# Designing a minibinder for arsenate reductase

The target is an arsenate reductase from a bacterial candidate phylum.

Target sequence: MRAILYDKSCDCPASELARRALADARVDFESRSLEAHPVDRDGALRLARGAKRFLVKTGAGFVRRDAVEEPVSDAQALDWLLHEDGLLRVPVLVWGDLLVRGYTDELYARALAEPPAPS

Starting binder sequence: SLIIIRARRIQRRVSRRLQKAAEAEVEKVEAKEKKKNPHPSRRERFQLAVRRAQIRARADEPIRRLRRLVRLIVRLVRQ

Predicted structure:
Amino acid sequence: MRAILYDKSCDCPASELARRALADARVDFESRSLEAHPVDRDGALRLARGAKRFLVKTGAGFVRRDAVEEPVSDAQALDWLLHEDGLLRVPVLVWGDLLVRGYTDELYARALAEPPAPS
Amino acid sequence: SLIIIRARRIQRRVSRRLQKAAEAEVEKVEAKEKKKNPHPSRRERFQLAVRRAQIRARADEPIRRLRRLVRLIVRLVRQ
């Protein structure tokens, strides 16, 4: 299952770190830049509804949510995923049924420790 | 019901023990690695972070299974 990284091509240190972490781990991924392909509120909701597992940055830490056991409402998804300007917060990694919002080393280390979605 | 209260209390206690055991294993791995390699490169630090995350992720499965079992018990008591 190929990963999709929603990112910015420049002026975003978190996007650069995310791309580097995936490349260093040899994860096969595709970048979709927000500059070329903006993701709005409806797009963010579609991403959230496709996810069964969430890893979301909270300051220096992160939270993990199993959306099968504890469903994520649209309001919670928008709070996690949508910037005040109405666009997706980047970086966002979509990897099968896993959605990762933001970047820290520990967050991406945990994403790499998650198993891929079963077939 | 006393059955539900006791089941949830056991769930919390066992889950805390599993999380504590995972954190103890993480501490052992960190201490061992620091002794072997006191000045790790950026790549080595990230690889250690992945090992820590793997240890913690392994603890999540029995916690999730226990939560499912307690939910089953609650459903059966409330029939």
């Amino acid at each position: 299952m190929r990963a999709i990284l929603y990112d910015k091509s420049c002026d975003c240190p978190a996007s650069e770190l995310a791309r580097r972490a995936l490349a260093d781990a040899r994860v096969d991924f595709e970048s979709r830049s927000l500059e070329a392909h903006p993701v709005d509120r409806d797009g963010a909701l579609r991403l959230a509804r496709g996810a069964k597992r969430f890893l979301v940055k909270t300051g220096a830490g992160f939270v993990r949510r199993d959306a099968v056991e504890e469903p994520v409402s649209d309001a919670q998804a928008l709070d996690w995923l949508l910037h005040e300007d109405g666009l997706l917060r980047v970086p966002v990694l979509v990897w099968g049924d896993l959605l990762v919002r933001g970047y820290t080393d520990e967050l991406y280390a945990r994403a790499l420790a998650e198993p891929p979605a079963p077939s | 019901s006393l059955i539900i209260i006791r089941a949830r209390r056991i769930q919390r206690r066992v889950s805390r023990r599993l999380q504590k055991a995972a954190e103890a294993e993480v501490e052992k791995v960190e201490a061992k690695e620091k002794k072997k390699n006191p000045h790790p490169s950026r790549r080595e630090r990230f690889q250690l972070a992945v090992r820590r995350a793997q240890i913690r992720a392994r603890a999540d499965e029995p916690i999730r299974r226990l939560r499912r079992l307690v939910r089953l018990i609650v459903r059966l008591v409330r029939q």

All structures and binding outcomes here are computational predictions rather than laboratory measurements.

## The binder's second helix

Q: In round 1, how does the starting binder respond to R52A+D60P?

A: The pair is computed to be strongly unfavorable. The parent's R52 forms a salt bridge with target E106, and its D60 with target R110. Both charges are removed, proline may distort the helix, and no reliable complex is predicted.

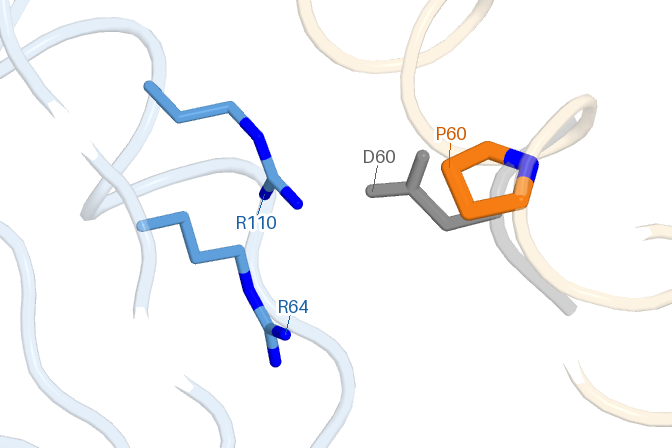
D60P near target R64 and R110, with the old side chain gray, the new one orange and target residues blue. In every panel, a dashed line is a polar contact in that particular model; some don't hold up in repeat predictions, and the text doesn't count them.

Q: What does A53S+R67K do in round 2?

A: It is computed to be highly unfavorable. Binder A53 rests against target A109 and R110, while R67 pairs with target E69. Serine adds polarity to a close contact and lysine shortens the charged side chain, but without a dependable model the cause is unresolved.

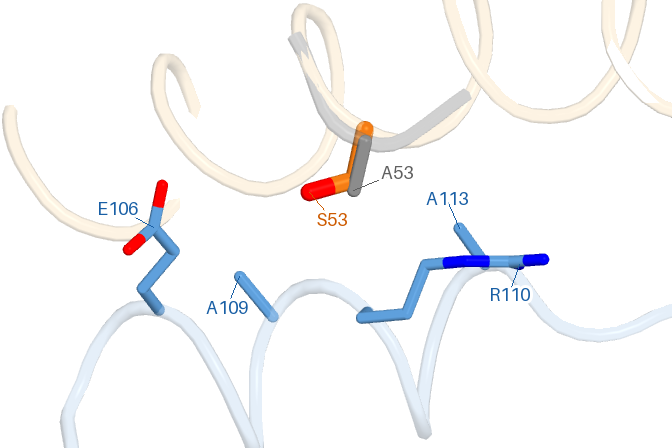
A53S beside target E106, A109, R110 and A113.

Q: How does F46D+R67E fare in round 3?

A: The computed effect is very unfavorable, with no clear binding position. Binder F46 lies against target D105, Y108, A109 and L112, a largely nonpolar patch that probably suits aspartate poorly. R67E also puts a negative charge opposite target E69.

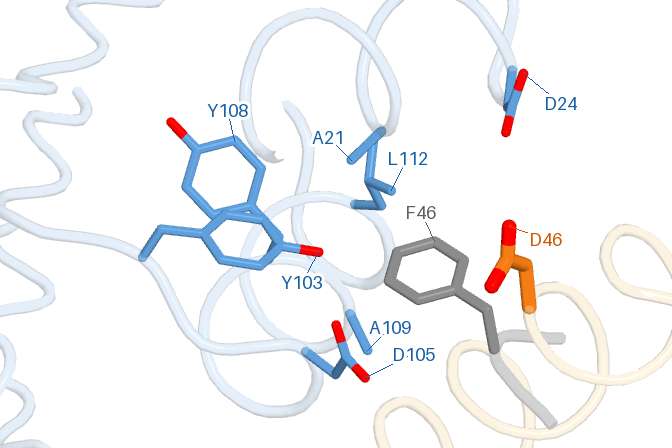
F46D among target residues including D105, Y108, A109 and L112.

Q: Round 4 tries A53Y+R56K. What follows?

A: These mutations are computed to be strongly unfavorable, and the docking becomes uncertain. Tyrosine may be too bulky where binder A53 meets target A109 and R110. Binder R56 only grazes target E106, though its replacement could also contribute.

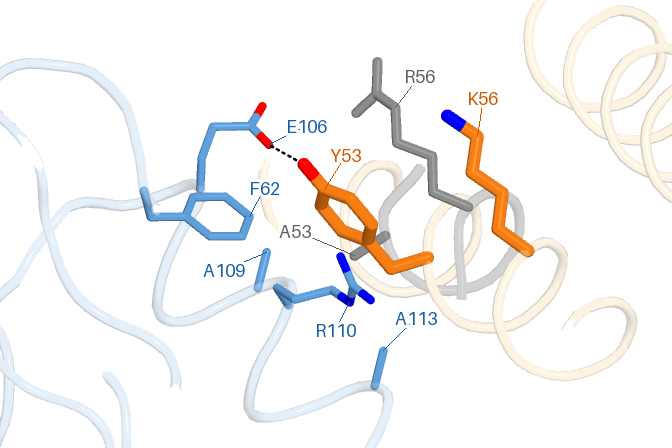
A53Y+R56K near target E106, A109, R110 and A113.

Q: What comes of R56H+D60P+R71Q in round 5?

A: Together they are computed to be highly unfavorable, yielding no trustworthy complex. The parent's R56 and R71 just brush target E106 and E69, respectively. Losing the D60 bridge to target R110 while placing proline in a helix is a plausible cause, but it is not isolated.

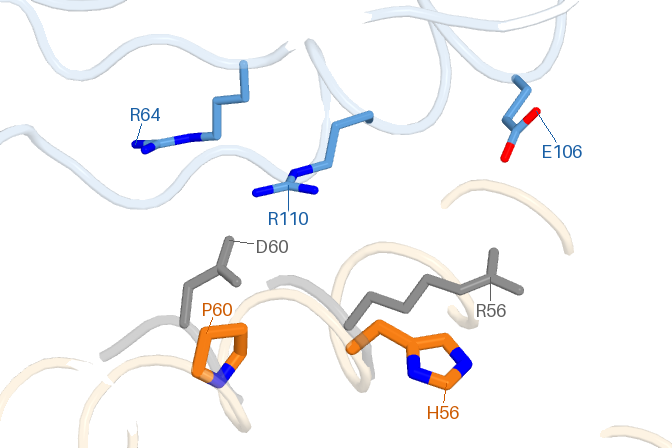
D60P and R56H with target R64, E106 and R110.

## The binder's first helix

Q: What is the effect of R6I in round 6?

A: It is computed to be essentially neutral, and the parent is kept. Neither arginine nor isoleucine at this binder position makes lasting contact with the target.

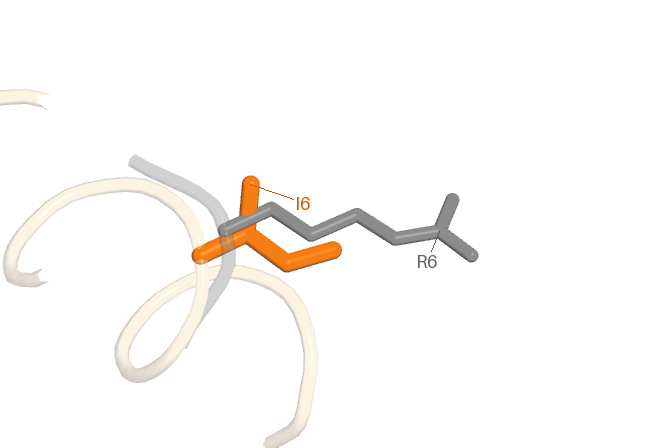
R6I, with no target residue near enough to draw.

## Around target R110 and A113

Q: How does round 7's A57Q+D60N+R71L compare with the parent?

A: It is computed to be unfavorable. Binder A57 only skims target R110 and A113, whereas Q57 hydrogen-bonds to R110. However, N60 loses the salt bridge to R110, and L71 loses the light touch on target E69. The new hydrogen bond apparently cannot compensate.

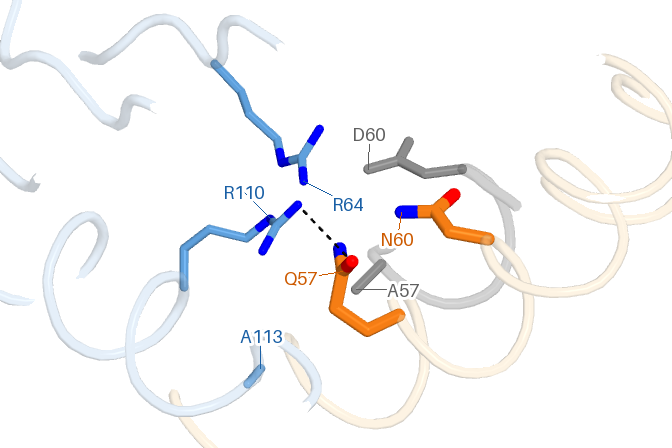
A57Q and D60N near target R64, R110 and A113.

Q: What happens with A53I+Q54N+R68D in round 8?

A: The result is computed to be very unfavorable, with the binder's placement unresolved. Isoleucine may crowd target A109 and R110, asparagine may fall short of Q54's contact with target A113, and aspartate reverses the charge that paired with target E69.

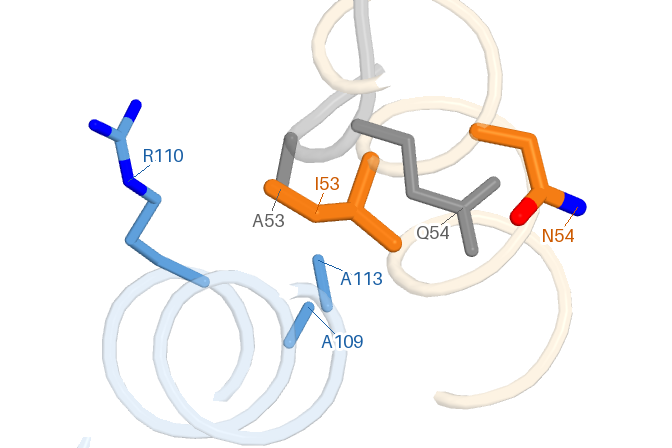
A53I and Q54N facing target A109, R110 and A113.

Q: And A57D+D60W, in round 9?

A: This pair is computed to be strongly unfavorable, and no reliable complex emerges. Tryptophan replaces the binder's salt bridge to target R110 with neutral bulk. An aspartate at binder position 57, also near R110, does not rescue the design.

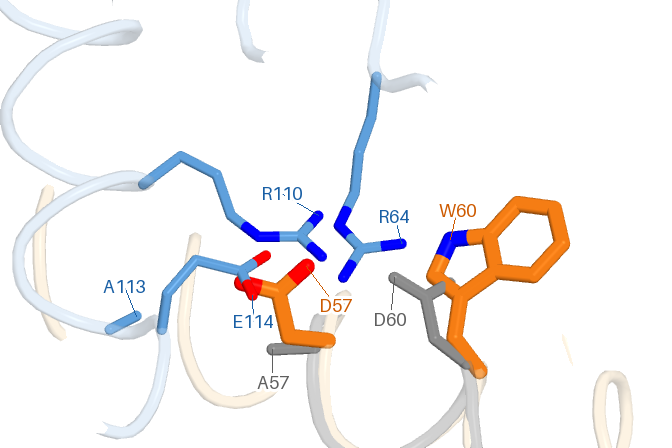
D60W and A57D overlaid on the parent's pose, near target R64, R110, A113 and E114.

## Around target D66 and E69

Q: Where does K32E+R64I lead in round 10?

A: It is computed to be favorable and becomes the parent. Binder position 32, in the first helix, has no persistent target contact before or after. Binder R64 grazes target D66, while I64 lightly touches target R64, D66 and E69. Binder R68 and R71 now press against E69, and R71 hydrogen-bonds to its backbone. Removing a positive charge near the target's own R64 may let the helix settle closer, though neither mutation is tested alone.

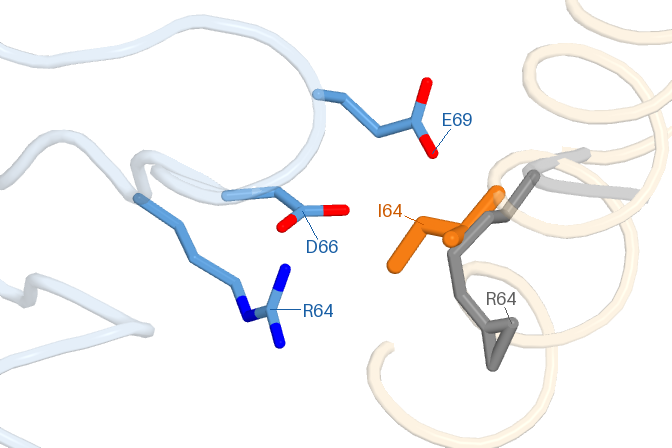
Binder R64I beside target R64, D66 and E69.

Q: What does V50S+R67Y+R71F do in round 11?

A: The combination is computed to be unfavorable. Serine loosens binder V50's contact with target A109. Y67 still lies against target E69, but F71 gives up the arginine's packing, hydrogen bond and salt bridge there, and binder R68 loses its bridge too. Binder A49 gains contact with target E106, seemingly too little to offset these losses.

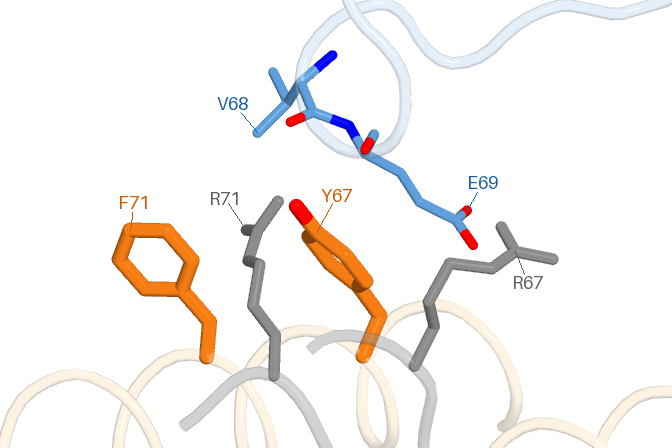
R67Y and R71F near target V68 and E69.

Q: How does R68K fare in round 12?

A: This mutation is computed to be unfavorable. Lysine still leans on target E69 but loses the salt bridge. Positive charge alone thus seems insufficient; arginine's reach and broad guanidinium group probably matter.

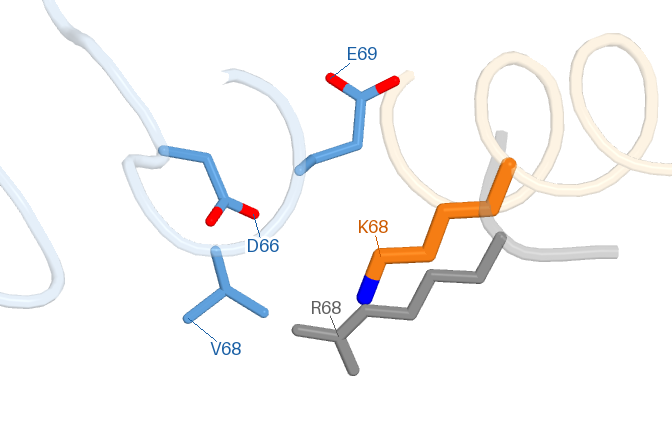
R68K with target D66, V68 and E69.

Q: What about R68Y in round 13?

A: Tyrosine is computed to be highly unfavorable, leaving no dependable bound model. It cannot reproduce the salt bridge to target E69. That it fares worse than lysine suggests this acidic region needs a positive partner.

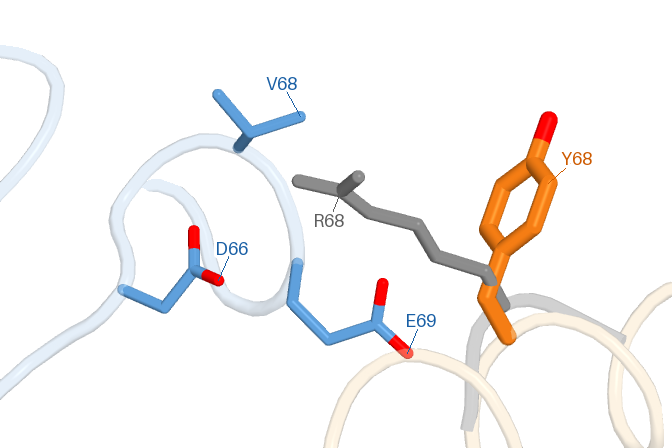
R68Y with target D66, V68 and E69.

## Along the target helix from D105 to A113

Q: What is the outcome of A49L in round 14?

A: Leucine is computed to be favorable and is carried forward. Binder A49 only brushes target E106 and A109, whereas L49 sits against target D105. The longer side chain probably fills spare room, since even an acidic residue offers carbon atoms to pack against.

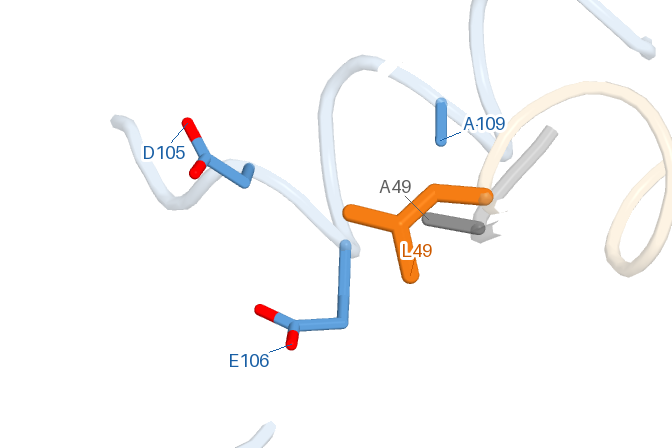
A49L beside target D105, E106 and A109.

Q: How does R43K+V50L+R52K perform in round 15?

A: The set is computed to be favorable, giving a new parent. Binder L50 covers target A109 and L112, as V50 does in the round 14 design. K43 reduces R43's salt bridge with target D24 to a faint touch, and binder R71 loses its backbone hydrogen bond to target E69. Binder R52 already lacks a stable contact, as does K52. Leucine may fit more fully, but the contacts do not explain the gain.

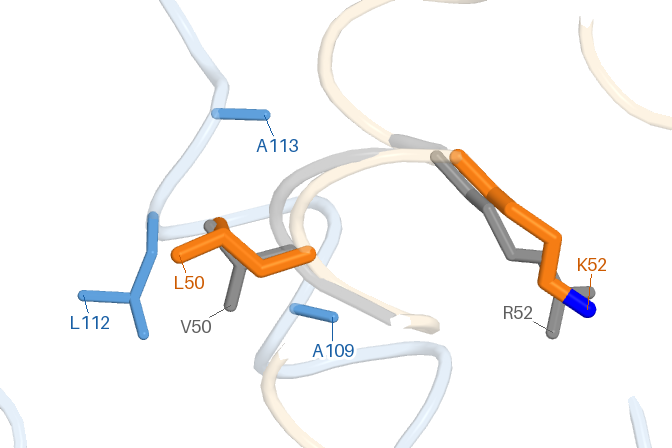
V50L and R52K near target A109, L112 and A113.

Q: What does D60L do in round 16?

A: It is computed to be unfavorable, so the parent stays. Leucine trades the salt bridge with target R110 for packing against target R64, and binder F46 loses contact with target Y108. Made alone, this mutation supports the inference that the acid matters.

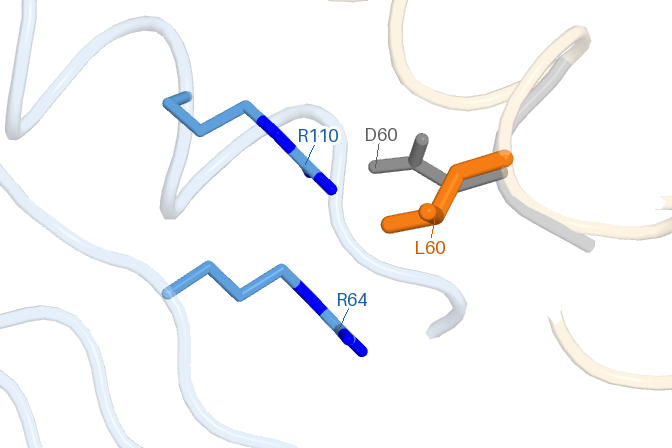
D60L near target R64 and R110.

## What the target wants

The best design comes from round 15, carries K32E+R43K+A49L+V50L+R52K+R64I, and is computed to be far more favorable than the start, with a confidently modelled interface.

Final binder sequence: SLIIIRARRIQRRVSRRLQKAAEAEVEKVEAEEKKKNPHPSRKERFQLLLRKAQIRARADEPIIRLRRLVRLIVRLVRQ

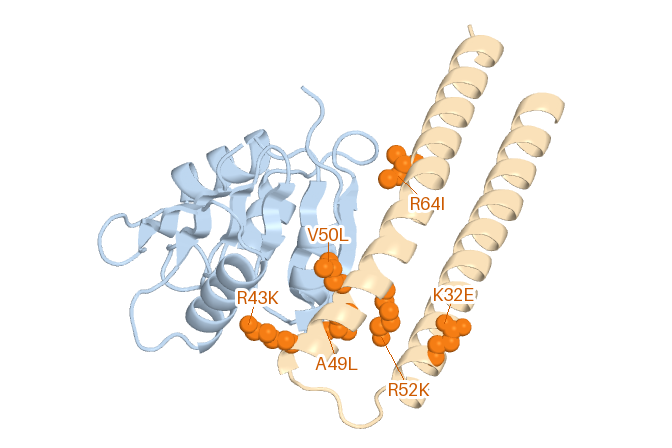
The final complex, with the target pale blue, the binder pale orange and side chains that differ from the start as orange spheres.

The predictions favor a binder helix that lays nonpolar side chains along the target's D105 to A113 stretch: F46 on D105, Y108, A109 and L112, L49 on D105 and E106, and L50 on A109 and L112. Binder A53 fits against target A109 and R110, with Q54 and A57 against target A113. Position 53 probably needs to stay small and nonpolar, although it is only changed alongside other mutations.

They also favor matched charges: binder D60 for target R110, R68 for target D66 and E69, and R71 for E69, with R67 packed alongside. The predictions argue against removing the acid at binder position 60 or replacing R68, even with lysine. More tentatively, they discourage proline within this helix, polar residues at 46 and 50, and acids facing target E69.